The target was the B30.2/SPRY domain-containing protein from Polarella glacialis.

Target sequence: MEVGTYMWGFKIHTLKNNHWVFLGVIASQRPGDNSYNDPSSYGWACGGADSSGRCMAFQKGVNMPSHGGWSGFQEGDDVTMQLNVDSGVLRMKVARLPQTVFHFTGLDQATPWRVHVNLFSSEDKVELLSAGQF

Starting nanobody, numbered sequentially along the chain: QVQLQESGGGLVQPGGSLRLSCSASGSIADFFSVGWYRQALGKQRELVANIFLDGIAEYIDSVKGRFTISRDNAKNMVYLQMNSLKPEDTAVYFCNAMDFLVSGRLRIIHYWGQGTQVTVSS

All structures and binding effects described here were computed rather than measured.

Once F52A was made in CDR2, binding was expected to increase relative to the starting design. The binder's Phe52 had rested against target Gln82 and Arg91, whereas Ala52 touched only Arg91. Binder Ile56 gained a backbone hydrogen bond to that arginine and binder Glu58 settled against target Asn84 and Ser87, although binder Leu53 left target Lys93. Removing the ring may have let the loop seat more closely. This candidate became the best design so far.

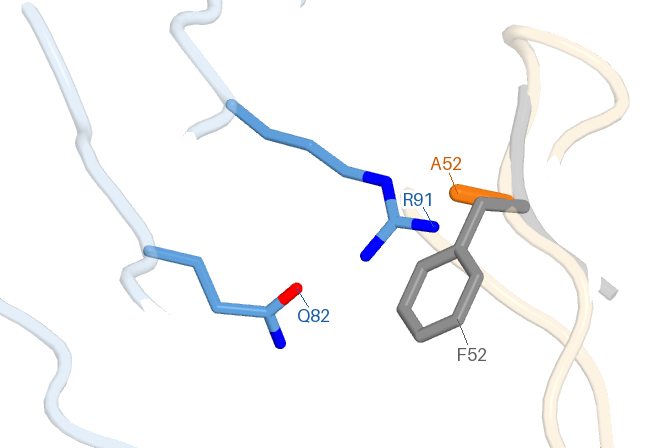
F52A beside target Gln82 and Arg91, with the old side chain in gray, the new one in orange and target residues in blue. Here and below, any dashes link polar atoms that lie close in one sampled model; the text counts only contacts that most of the models share.

For the R105K candidate in CDR3, predicted binding was on par with the best design so far. The binder's Arg105 had touched target Phe134, while lysine found no steady partner, suggesting that this contact contributed little. Arginine stayed.

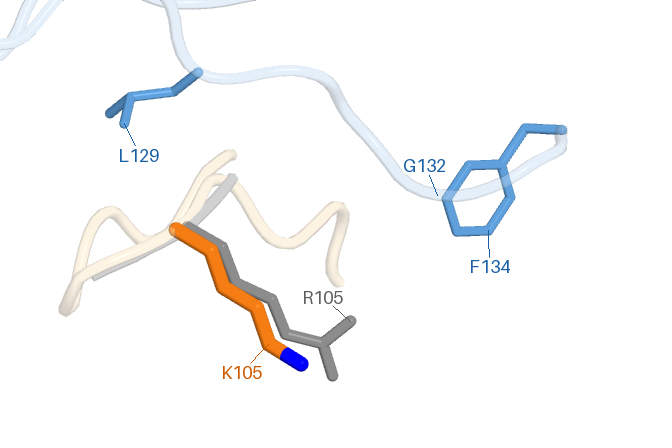
R105K with target Leu129, Gly132 and Phe134.

With D54G present in CDR2, the binder's hold was predicted to loosen sharply. Its Asp54 had formed a salt bridge with target Arg91, hydrogen-bonded to target His103 and lain against target Val101. Glycine has no side chain to supply these interactions, and the candidate could not be placed reliably on the target. It was dropped.

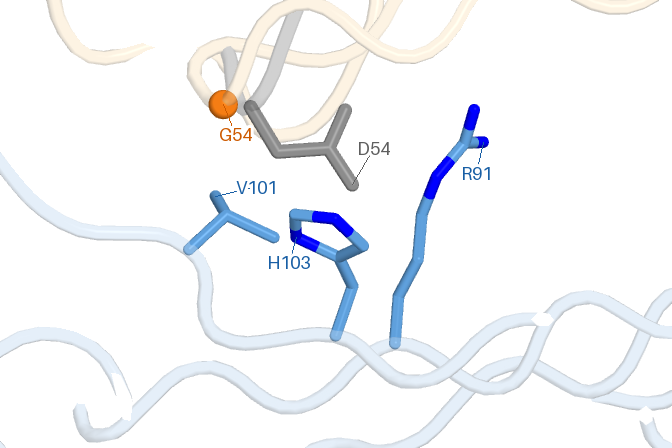
D54G with target Arg91, Val101 and His103.

Once D30S and F31I in CDR1 were combined with F100P in CDR3, binding was expected to increase. Binder residue 30 exchanged a hydrogen bond to target Gln99 for a backbone hydrogen bond to target Lys93 and contact with target Pro98. Residue 31 had no steady partner in either form, and Pro100 kept the phenylalanine's contacts with target Met7 and Thr80. Binder Phe32 and Ile108 also reached target Met7 and Phe134, respectively, while binder Ala29 and Arg105 drew away from target Gln99 and Phe134. Proline may have stiffened CDR3 in a useful shape, but no mutation could be credited alone. All three were carried forward with F52A.

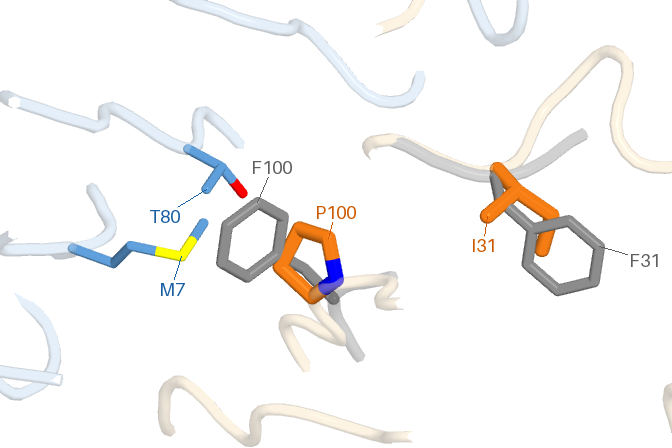
F100P and F31I with target Met7 and Thr80.

For A29R in CDR1, expected binding matched that of the best design so far. The binder's Ala29 had only grazed target Pro98 and Gln99. The longer arginine lay against Gln99 without apparent benefit and was not adopted.

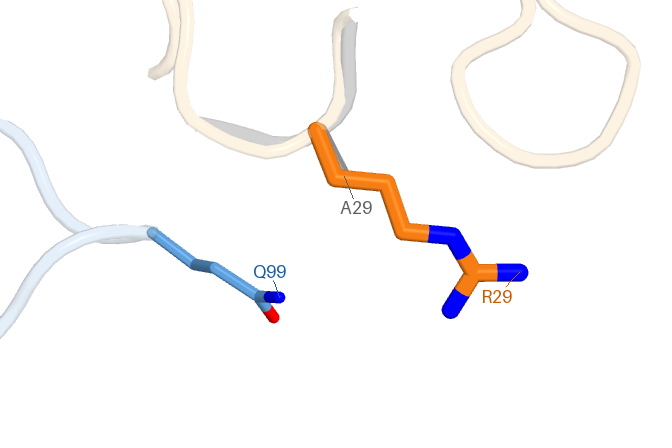
A29R beside target Gln99.

With A52L in CDR2, the modelled hold on the target loosened. Leucine still touched target Arg91, but binder Phe32 lost that residue, binder Glu58 stopped resting on target Ser87, and binder Ser30 lost its bond to target Lys93. Both leucine and phenylalanine had now fared worse than alanine, suggesting that bulk here crowded neighboring contacts. Ala52 stayed.

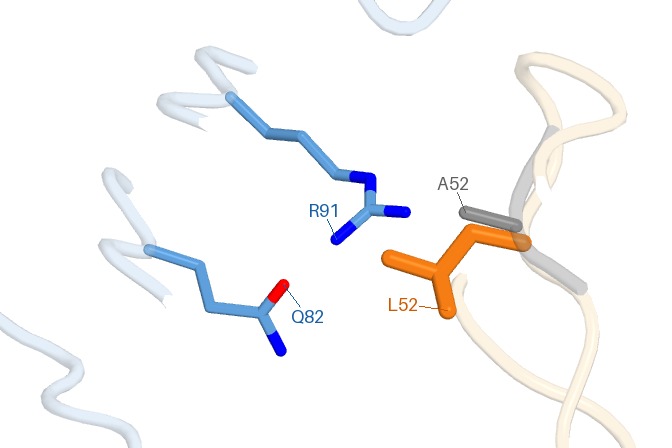
A52L with target Gln82 and Arg91.

Once V102T was introduced in CDR3, binding was expected to stay level. Threonine, similar in shape to valine, kept the contact with target Asp78 and added a hydrogen bond to it, while the bond from binder Ser30 to target Lys93 disappeared. The exchange brought no evident net gain, so valine was retained.

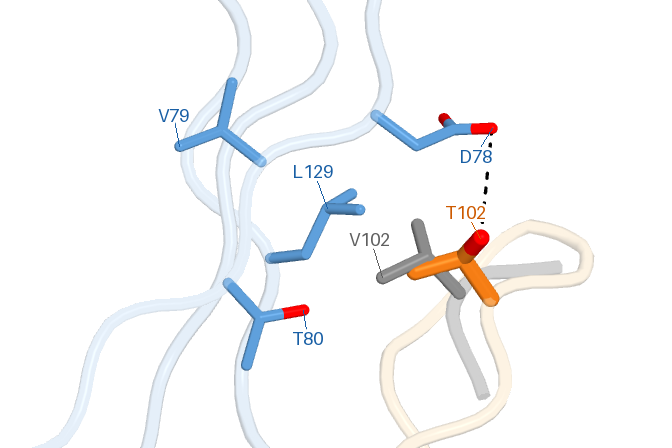
V102T with target Asp78, Val79, Thr80 and Leu129.

For D54V in CDR2, predicted binding was far weaker than that of the best design so far. Valine could offer neither the salt bridge to target Arg91 nor the side-chain hydrogen bond to target His103, and no dependable bound arrangement emerged. Together with D54G, this pointed to a need for the carboxylate rather than simple filling of space. Asp54 stayed.

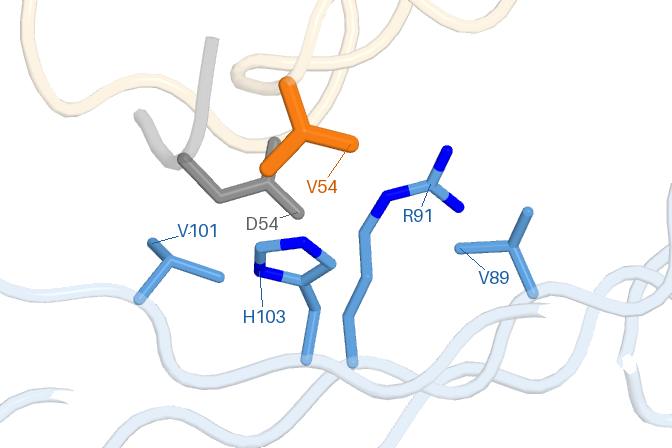
D54V with target Val89, Arg91, Val101 and His103.

With D54P in CDR2 and R105S and L106K in CDR3, the hold was predicted to loosen greatly. Binder Pro54 kept only target Val101, giving up Arg91 and His103, and residue 105 remained at the fringe. Binder Lys106 replaced leucine's packing against target Met7 and Trp8 with a backbone-to-backbone hydrogen bond to target Leu129. The binder shifted, its Ser30 leaving target Lys93 and Pro98 and its Ser33 bonding to target Gln82. Losing either the aspartate or the leucine could have been costly, but their effects were not separated. None of the mutations was kept.

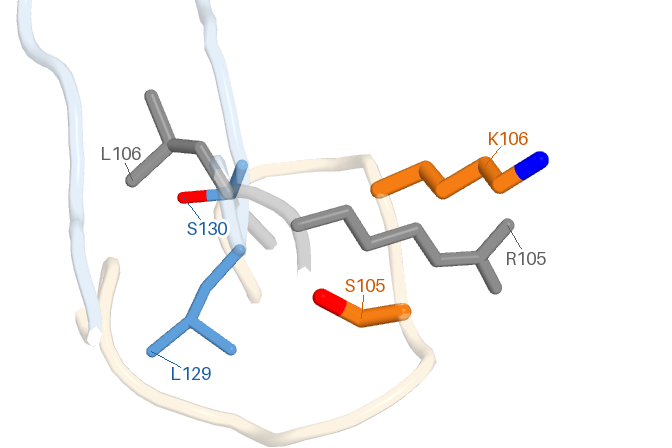
L106K and R105S near target Leu129 and Ser130, with the old binder laid onto the new pose.

Once I56L was made in CDR2, binding was expected to remain about the same. Leucine preserved the backbone hydrogen bond to target Arg91 and the contact with target His103, and also reached target Val89. Binder Ser30 lost its bond to target Lys93, and binder Glu58 eased off target Ser87. Either aliphatic side chain seemed to suit the site, and isoleucine stayed.

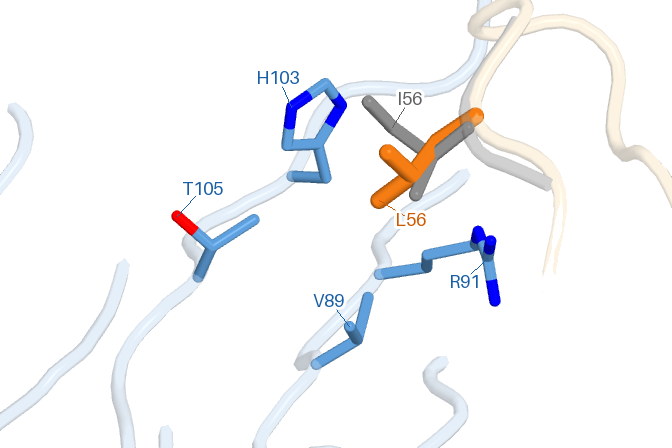
I56L with target Val89, Arg91, His103 and Thr105.

For M98Y in CDR3, computed binding was on par with the best design so far. Tyrosine kept methionine's contact with target Met7, reached target Phe134 and hydrogen-bonded to target Gln82. The contacts did not explain why these additions brought no gain. The mutation was not adopted.

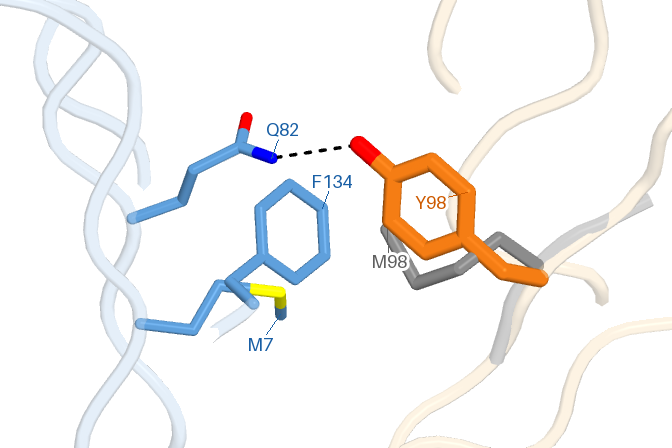
M98Y with target Met7, Gln82 and Phe134.

With M98K at the same position, the binder's hold was expected to loosen. Lysine touched target Phe134 instead of Met7, and binder Ser30 again lost its bond to target Lys93. Methionine and tyrosine had both covered target Met7, so this nonpolar patch probably preferred an uncharged partner. The binder kept Met98.

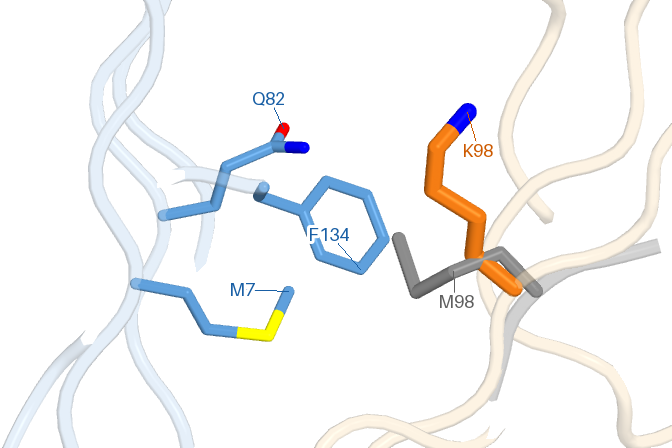
M98K with target Met7, Gln82 and Phe134.

Once R105H was placed in CDR3, predicted binding stayed level. Arginine had only brushed target Leu129 and Ser130, and histidine merely skimmed Leu129. As with lysine, the position appeared too peripheral to matter much, and it was left unchanged.

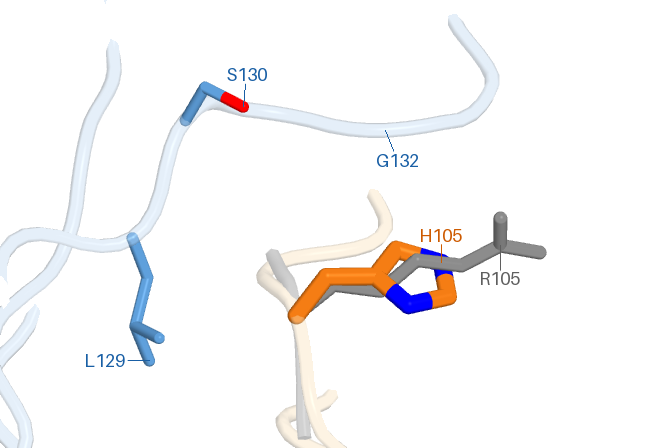
R105H with target Leu129, Ser130 and Gly132.

For F32V in CDR1, binding was expected to be much weaker. The binder's Phe32 had nestled among target Met7, Gln82, Arg91, Lys93 and Val101, where a broad ring could meet both nonpolar groups and the long stems of polar side chains. Valine was probably too short to span them, and its complex could not be modelled with confidence. Phe32 stayed.

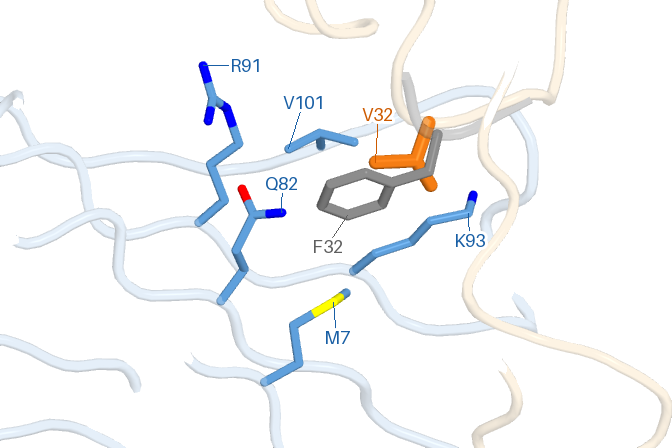
F32V with target Met7, Gln82, Arg91, Lys93 and Val101.

With L106N in CDR3, the predicted hold loosened markedly. The binder's Leu106 had lain against target Met7 and Trp8, whereas asparagine only grazed target Leu129, Ser130 and Ala131. Binder Val102 left target Asp78 and binder Ser30 lost its bond to target Lys93, though binder Met98 gained target Phe134. A polar amide was apparently a poor substitute on this hydrophobic surface, and the candidate was dropped.

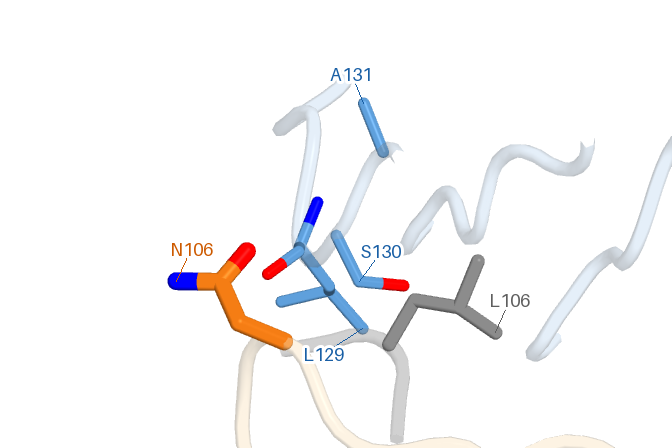
L106N near target Leu129, Ser130 and Ala131, with the old binder laid onto the new pose.

Once F32G, L53E and L106R were combined across the three CDRs, binding was expected to fall steeply. These mutations removed the binder's Phe32 ring and put charges where its leucines had met target Gln99 and Val101 (Leu53) and target Met7 and Trp8 (Leu106). No trustworthy placement emerged. Lost hydrophobic packing was a plausible cause, although each mutation's share was unknown. None was kept.

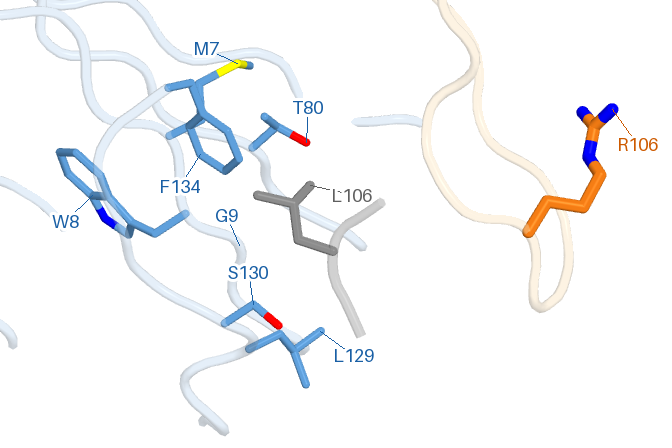
L106R near target Met7, Trp8, Gly9, Thr80, Leu129, Ser130 and Phe134, with the candidate laid onto the earlier design's pose.

For I56Y in CDR2, predicted binding was weaker than that of the best design so far. Tyrosine kept the backbone bond to target Arg91 and the contact with target His103, and added target Val89 and Thr105, but the binder shifted. Its Ser33, Tyr37 and Leu47 met target Gln82, Thr5 and Asn84, respectively, while its Ser30 left target Lys93 and Pro98 and its Leu53 left target Gln99. Unlike leucine, the larger ring may have fitted only by displacing the binder. Ile56 stayed.

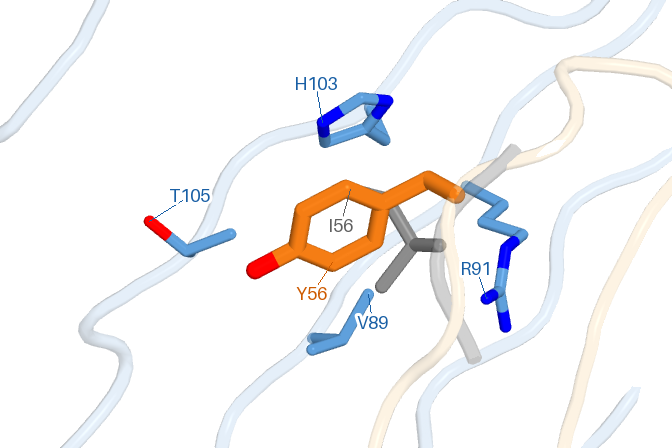
I56Y with target Val89, Arg91, His103 and Thr105.

The best design overall carried D30S, F31I, F52A and F100P. It was predicted to bind far better than the starting nanobody, and its interface was modelled with confidence.

Final sequence: QVQLQESGGGLVQPGGSLRLSCSASGSIASIFSVGWYRQALGKQRELVANIALDGIAEYIDSVKGRFTISRDNAKNMVYLQMNSLKPEDTAVYFCNAMDPLVSGRLRIIHYWGQGTQVTVSS

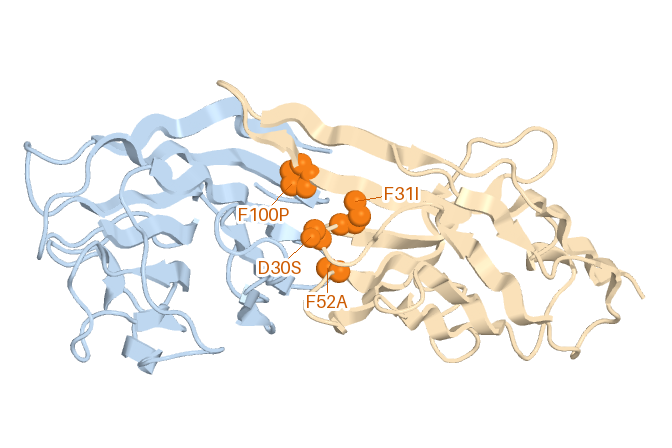
The whole final complex, with the target in pale blue, the binder in pale orange and the side chains that differ from the start as orange spheres.

The predictions favored a binder built around target Arg91 and the nonpolar patch at target Met7 and Trp8. The clearest needs on the binder were an aromatic Phe32, an acidic Asp54 facing target Arg91 and His103, and a hydrophobic Leu106. They also favored a small residue at binder position 52, an aliphatic one at 56 and methionine or tyrosine at 98, with Ser30, Ile31 and Pro100 supported only as a group. Binder Glu58 and Asp99 formed modelled salt bridges with target Arg91 and Lys93, respectively, but were never varied, and binder positions 29, 102 and 105 tolerated the single mutations tried. The predictions argued against replacing Asp54, shrinking Phe32, making 106 polar, adding bulk at 52 or 56, and putting lysine at 98.